Tuning a minibinder against a diadenosine hexaphosphate hydrolase

The starting design is a 65-residue minibinder with three helices, set against diadenosine hexaphosphate hydrolase from Bacillales. Every structure and outcome here comes from a model's prediction, and none from an experiment.

Target sequence: MRESKVWLAAGGIVVKGNEVLVVKKTYGGLKGKWSFPAGFVEPNETVDEAAVREVLEETGIVARVRQVAALRTGVIRKEISDNMIVFLMDYVEGDPQPQEGEIEIATFMPINDLLTDPLATEYIQIILPHIPTMSSYLVGESYVPDPIFGYSSYKIFT

Starting design: RTARSLTFAVFHDGGQGEPIPKGPEEFIGDLEELKELLKSDPDMSDEQKALVDRLASEAIAEMRQ

Co-folded model of the target and the binder:
Amino acid sequence: MRESKVWLAAGGIVVKGNEVLVVKKTYGGLKGKWSFPAGFVEPNETVDEAAVREVLEETGIVARVRQVAALRTGVIRKEISDNMIVFLMDYVEGDPQPQEGEIEIATFMPINDLLTDPLATEYIQIILPHIPTMSSYLVGESYVPDPIFGYSSYKIFT
Amino acid sequence: RTARSLTFAVFHDGGQGEPIPKGPEEFIGDLEELKELLKSDPDMSDEQKALVDRLASEAIAEMRQ
């Protein structure tokens, strides 16, 4: 099936003052590196809802989506279309609590510190300089399409 | 850990041009754990399991060269 080779993930950049929420995972290719909370989108949620869920699961932080921050798209081994939408998010409440067994460290760090941190991934260092001056664009709103199409959730980001 | 979260961590995260931060044996260990978790994953389709299992086997073979 084509969907088995087309992957969709969501990530969240939670802003609190001049800091952003970052994690270090306990396993995988980014073990020991600062990255944003992220994971694959599940069938029962929109992509922005996946970002909210992943932030909460990995860090215990409640955050609200502000807008789309980035699209990362690539092809793995010439056969997997690997796509991630990264959302700019506003901190709402909570203190970082690393998800047991998954996250080694969850913390807020100043953007300026991450820009020069050798443990920060190149990927987040590409995105972070844009965050302080990002204009309001690709902001989401919920809509209700004709019920015959069966949408239980439907949003447009403009 | 699930097969989905480990698939994310080893392919989506790890294949994005970042150097593997630990030695090959630890990453091979992650890939072998993924192959084991796929056997009993209740949420992935048989097609998805077969794909990810092949990708893991290929990655292990490449790292052991």

Binder helix 1 lies between the target's strands and the loop running from target Y27 to K31. Helix 2 meets that same loop, while helix 3 runs past the target's N-terminus and its R77 to I80 stretch. Each variant is built on, and compared with, the best design so far, called the incumbent. Substitutions always refer to the binder.

1. Problem: The binder's N-terminal R1 rests on target Y27, and its backbone hydrogen-bonds to target E102. What does R1K do? Solution: Predicted affinity increases, and this variant becomes the incumbent. Lysine keeps the positive charge and the same contacts, so these do not explain the gain.

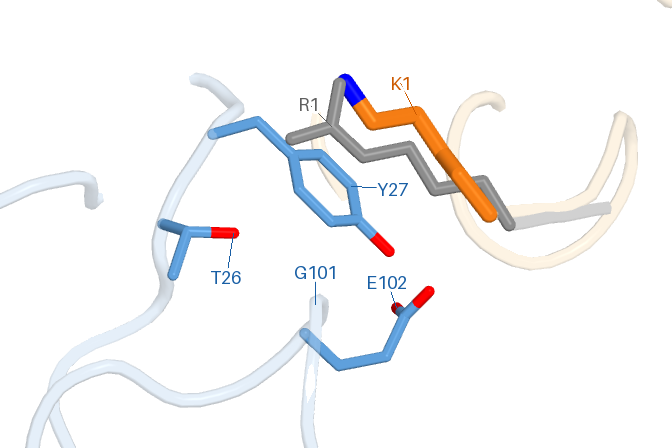
R1K near target Y27 and E102, with the old side chain gray, the new one orange and target residues blue. Each close-up shows one of several predicted models, with close polar atoms joined by dashes; the discussion ignores those that don't recur across predictions.

2. Problem: Loop residue P21 lies against target K33, while in helix 3 A59 grazes target R77 and E62 forms a salt bridge with it. How does P21D+A59Q+E62Q fare? Solution: It scores below the incumbent. Q59 hydrogen-bonds to R77, but Q62 loses the bridge and D21 only brushes target L119. Removing proline may also loosen the loop, though the effects cannot be separated.

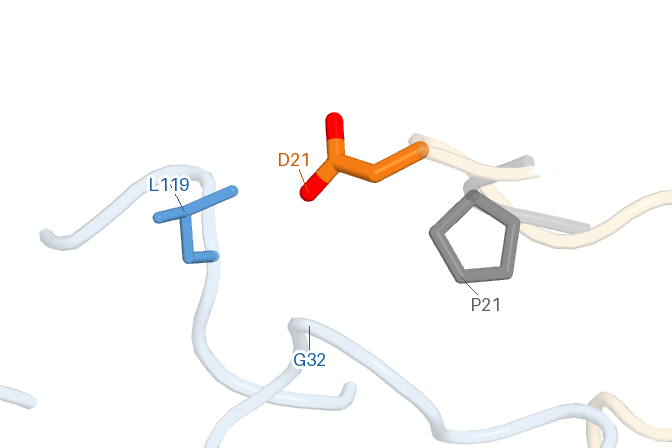
P21D near target G32 and L119, with the old binder overlaid on the new pose.

3. Problem: A9 in helix 1 sits against target Y27 and shares a backbone hydrogen bond with target G29, while Q48 in helix 3 skims target S4 and W7. What follows from A9V+Q48N? Solution: Predicted affinity is far lower, and the binder has no reliable placement. Branched valine may crowd a close backbone approach, but N48 could contribute.

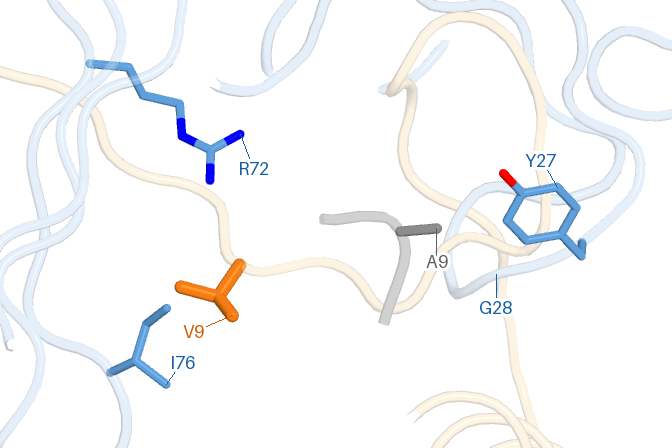
A9V overlaid on the earlier pose, near target Y27 and G28.

4. Problem: F8 nestles against target A9, A38, G39 and F40, F11 leans on target W7, and E58 pairs with target R77 near target E79. What happens with F8Y+F11N+E58I? Solution: The modelled interface deteriorates sharply, leaving the pose uncertain. Trading the F11 ring for a small polar amide plausibly removes useful hydrophobic packing, although no substitution is isolated.

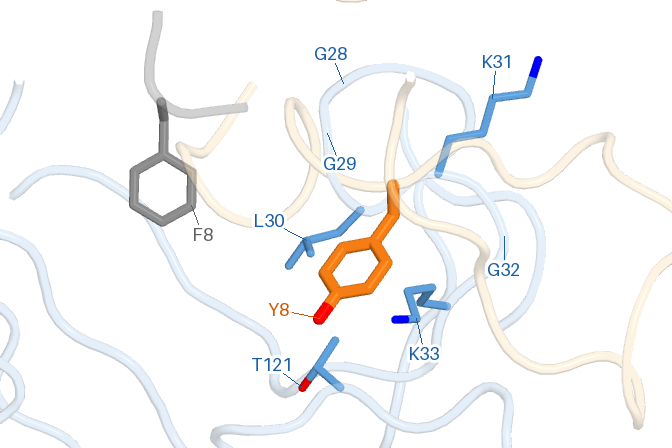
F8Y overlaid on the earlier pose, near target G28 to K33 and T121.

5. Problem: Loop residue E18 lies near another acid, target E122. Does the shorter side chain of E18D matter? Solution: Predicted affinity is essentially unchanged, and the incumbent stays. D18 touches target T121 and hydrogen-bonds to the E122 backbone, but the like charges remain close, which may offset any benefit.

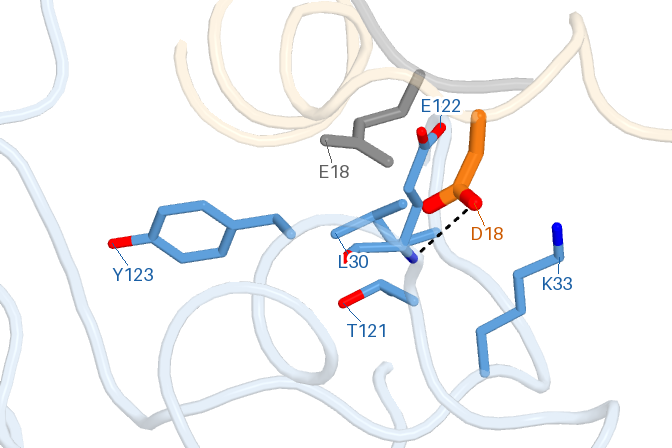
E18D near target K33, T121 and E122.

6. Problem: K1 contacts target Y27 and E102, and E58 sits between its salt-bridge partner, target R77, and acidic target E79. What does K1R+E58W change? Solution: The variant scores level with the incumbent and is not kept. R1 stays on Y27 without the bond to E102. W58 lies against R77, whose bridge to binder E62 also goes, so packing may be compensating for lost charge pairing.

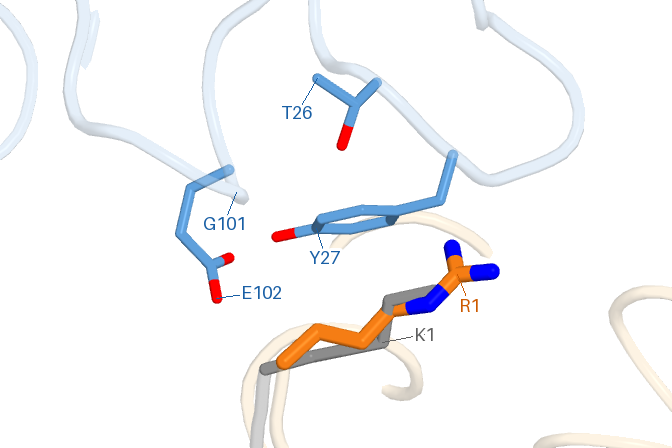
K1R near target Y27 and E102.

7. Problem: D13 in helix 1 pairs with target K25 and touches target L30, while E18 neighbours target E122. What comes of placing aromatics at both, with D13F+E18W? Solution: Predicted affinity decreases steeply, and no dependable pose emerges. Phenylalanine cannot form the salt bridge with K25, and either ring might crowd the site.

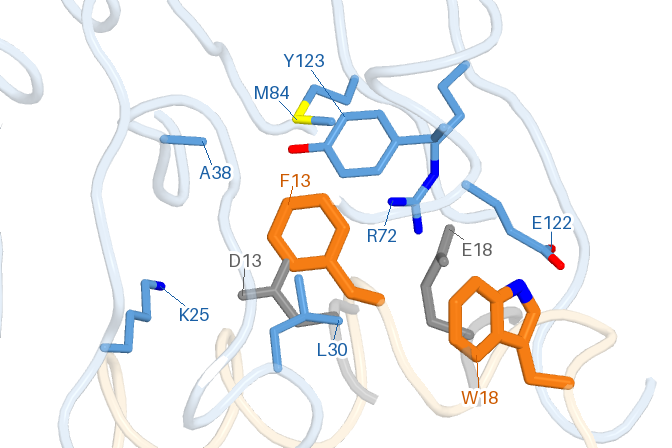
D13F and E18W overlaid on the earlier pose, near target K25, L30 and E122.

8. Problem: S57 in helix 3 has no lasting contact with the target. What is the effect of S57D? Solution: Predicted affinity holds steady, so the incumbent remains. Aspartate finds no partner either, which probably explains why the added charge matters so little.

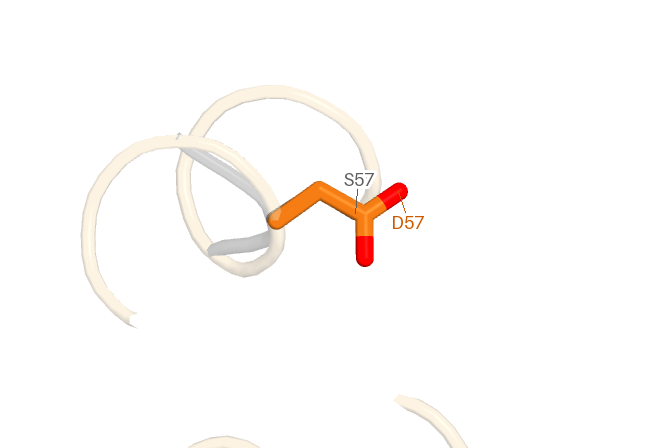
S57D, with no target residue close enough to draw.

9. Problem: In helix 3, L51 rests on target K5 and I80, and R54 pairs with target E79 while lying near K5. How does L51T+R54E compare? Solution: Predicted affinity is lower. T51 hydrogen-bonds to target S4 but gives up the leucine's packing, and E54 turns attraction to E79 into repulsion. Both probably cost something.

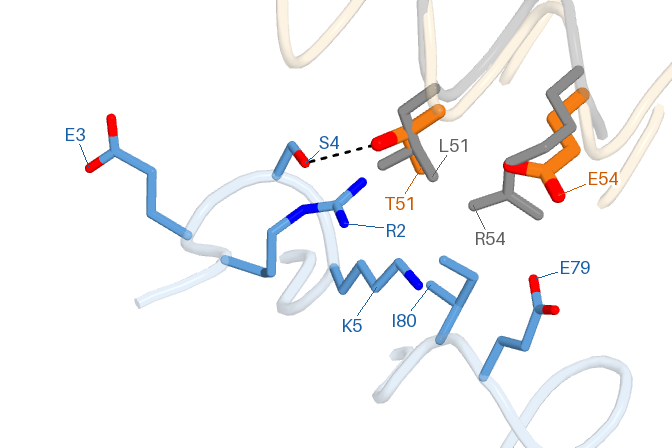
L51T and R54E near target S4, K5, E79 and I80.

10. Problem: K1 and helix 1 residue L6 both lean on target Y27, and K1 also bonds to target E102. Where does K1R+L6E land? Solution: It scores far below the incumbent, with no trustworthy pose. The starting design and variant 6 both accommodate R1, so the likely cause is L6E, which replaces a hydrophobic partner for the tyrosine with a charge.

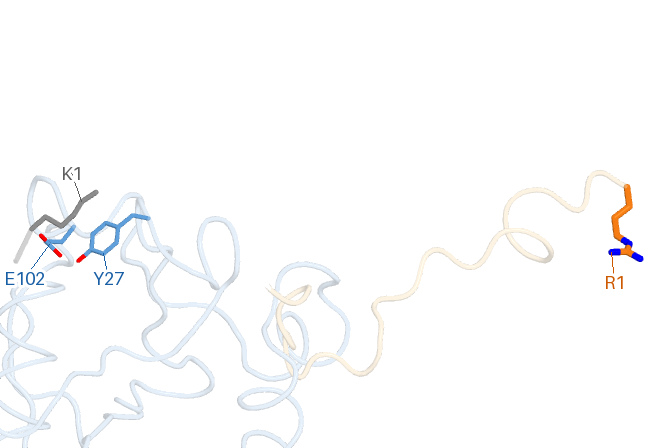
K1R overlaid on the earlier pose, near target Y27 and E102.

11. Problem: Loop residue P19 grazes target K33, and L55 in helix 3 sits against target W7 and I80. What results from P19Q+L55Y? Solution: The modelled interface deteriorates. Y55 reaches target I76, R77, E79 and I80 and hydrogen-bonds to E79, but leaves W7, while binder L51 loses target K5. Q19 still only grazes K33. The larger ring may shift helix 3, or the loop may miss its proline.

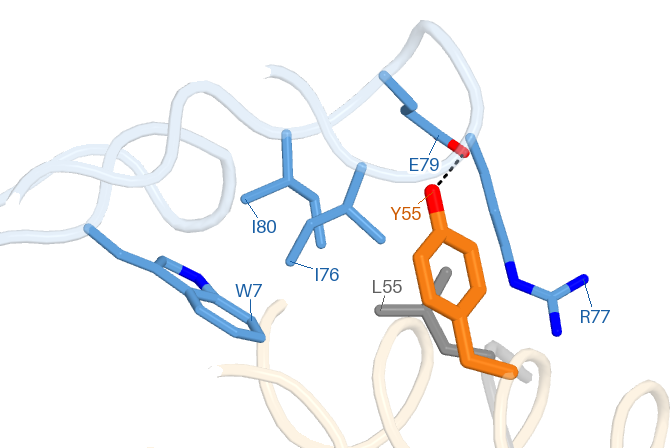
L55Y near target W7, I76, R77, E79 and I80.

12. Problem: S5 in helix 1 hydrogen-bonds to target Y27, A59 skims target R77, and E62 pairs with that arginine. What does S5F+A59R+E62L bring? Solution: Predicted affinity is much lower, and the binder's position becomes unclear. F5 cannot keep the serine's hydrogen bond, and the other substitutions add a positive charge and remove a negative one near R77. Any of these could be responsible.

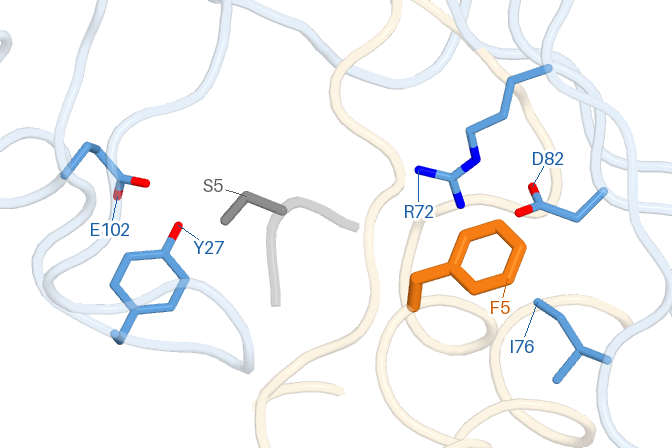
S5F overlaid on the earlier pose, near target Y27 and E102.

13. Problem: T7 in helix 1 touches target W7 and F40, while Q48 makes only glancing contact with target S4 and W7. How does T7M+Q48H perform? Solution: Predicted affinity is higher, and both substitutions are carried forward. M7 meets the same aromatic rings, which its longer, nonpolar side chain may cover better, and H48 adds a hydrogen bond to W7. Either could supply the gain.

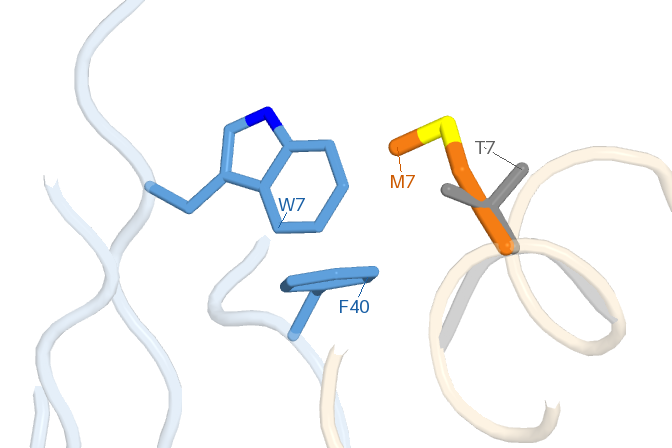
T7M beside target W7 and F40.

14. Problem: Q16 at the end of helix 1 brushes target R72, while P24 in the loop and E47 in helix 3 have no stable target contacts. What about Q16E+P24D+E47D? Solution: The modelled interface improves, giving a new incumbent. E16 forms a salt bridge with R72 and lies against target L30 and Y123, although binder E18 loses contacts. D24 touches nothing on the target and D47 approaches acidic target E3, making E16 the likeliest contributor, though it is not tested alone.

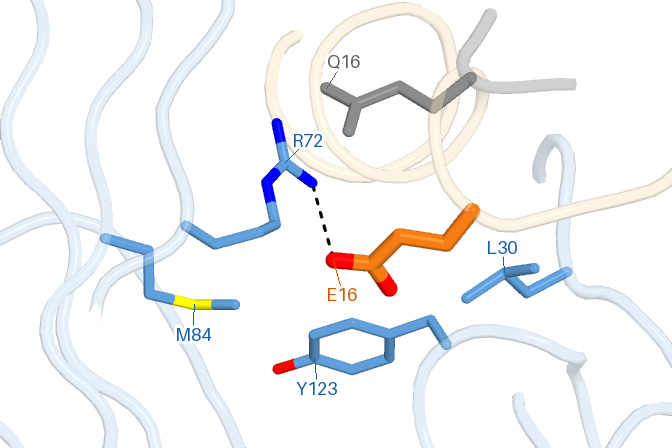
Q16E near target L30, R72 and Y123, with the old binder overlaid on the new pose.

15. Problem: F8 occupies its patch on target A9 and A38 to F40, E26 in helix 2 pairs with target K31, and E58 now just skims target R77. What does F8Y+E26F+E58K do? Solution: Predicted affinity decreases. Y8 keeps the same neighbours, suggesting that tyrosine alone does not account for the lost pose in variant 4. F26 forfeits the salt bridge, and K58 grazes the like-charged R77. These changes, or a poorly accommodated Y8 hydroxyl, could explain the drop.

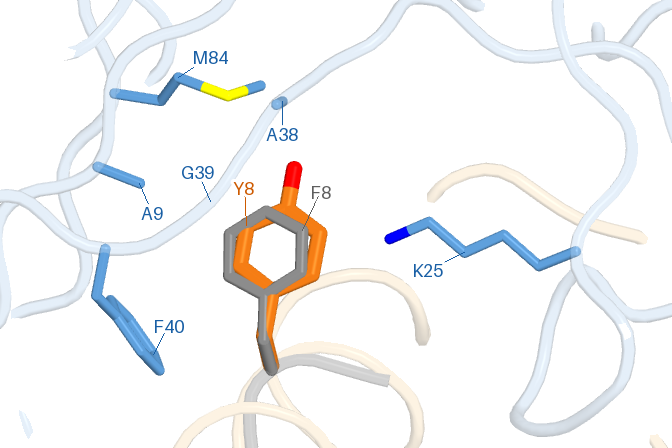
F8Y near target A9, A38, G39 and F40.

16. Problem: In this incumbent, E18 makes only slight contact with target K33. How does E18D behave here? Solution: It scores about the same and is not adopted. D18 gains a salt bridge with K33, while binder F27 loses touch with target G29. A charge pair on a flexible loop may be worth little.

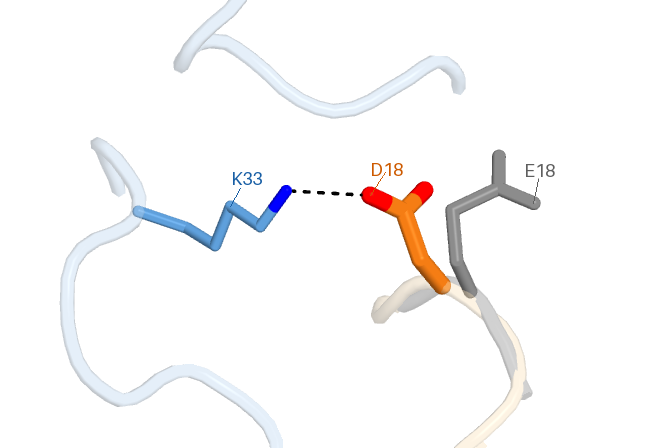
E18D beside target K33.

17. Problem: L6 rests on target Y27, E16 pairs with target R72 while touching target L30 and Y123, and E26 pairs with target K31. What is the outcome of L6V+E16L+E26D? Solution: Predicted affinity is lower. V6 and D26 keep their partners, but L16 retains only Y123, and binder H48 loses its bond to target W7. The missing R72 salt bridge is a reasonable suspect, consistent with variant 14.

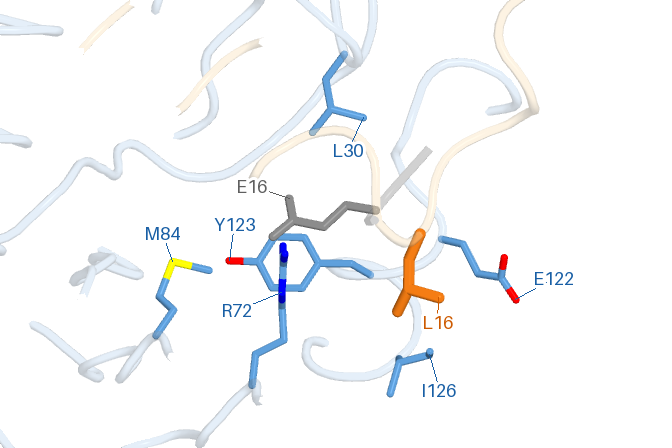
E16L near target L30, R72 and Y123.

18. Problem: S5 hydrogen-bonds to target Y27, and E18 grazes target K33. What happens under S5R+E18G? Solution: Predicted affinity barely moves, and the incumbent stands. R5 forms salt bridges with the target's E54, E58 and E102, and G18 stays at the fringe of K33. Meanwhile binder K1 and R4 lose their hydrogen bonds to target E102 and V41, so gains and losses may cancel.

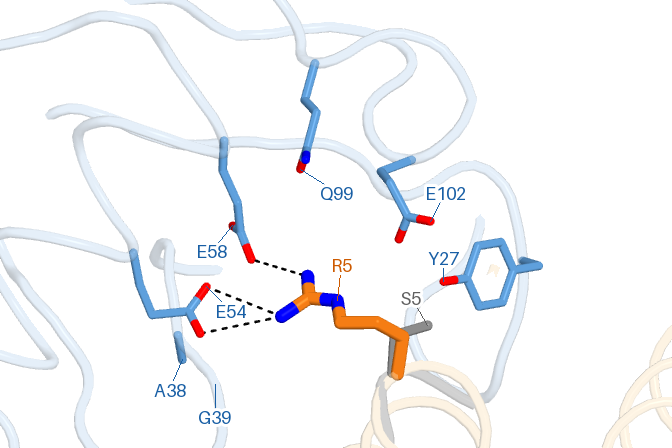
S5R near target Y27, E54, E58 and E102.

19. Problem: M7 lies against target W7 and F40, while H48 touches target K5 and hydrogen-bonds to W7. How does M7Q+H48E fare? Solution: The modelled interface deteriorates severely. Q7 still meets both rings, but with a polar amide, and E48 touches only target S4. Binder H12 also loses some of its hold on target R72. With variant 13, this suggests that the pair of positions around W7 matters, without showing which matters more.

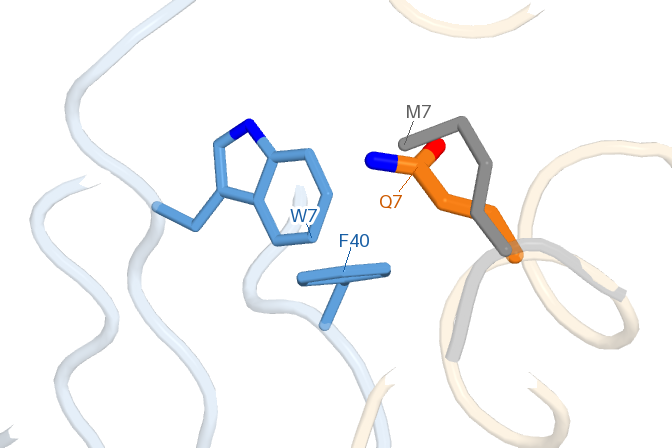
M7Q beside target W7 and F40.

The best design overall is variant 14, which carries R1K+T7M+Q16E+P24D+E47D+Q48H. Its predicted affinity is far higher than that of the starting design, and its interface is modelled with confidence.

Final design: KTARSLMFAVFHDGGEGEPIPKGDEEFIGDLEELKELLKSDPDMSDDHKALVDRLASEAIAEMRQ

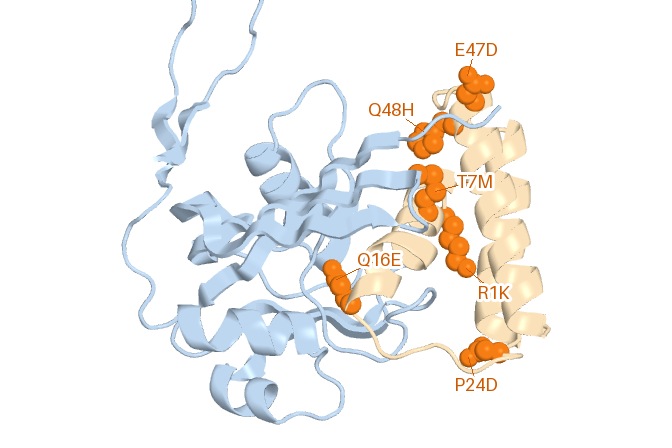
The whole final complex, with the target pale blue, the binder pale orange and side chains that differ from the start shown as orange spheres.

What does this target want from a binder? Most substitutions come in groups, so preferences at single positions are inferences. The predictions favor a helix 1 with hydrophobic side chains facing the target's aromatics: L6 and a small A9 against target Y27, M7 and F11 against target W7, and F8 beside target F40. Farther along, they favor acids at 13 and 16 for target K25 and R72. Binder H12, never varied, bonds to target R72 and D82.

Around this core, the predictions favor lysine at the binder's N-terminus and an acid at 26 for target K31. In helix 3 they favor H48 for target W7, leucines at 51 and 55 for target I80, and a positive charge at 54 for target E79. Positions 18 and 57 tolerate some change, and arginine at 5 brings no net benefit.

The changes to avoid are those that go with lower predicted affinity: polar or charged replacements at 6, 7 and 11, added bulk at 9, and hydrophobic replacements for the acids that pair with target K25, K31 and R72. Extra contacts do not ensure a better modelled interface, especially when they displace existing ones.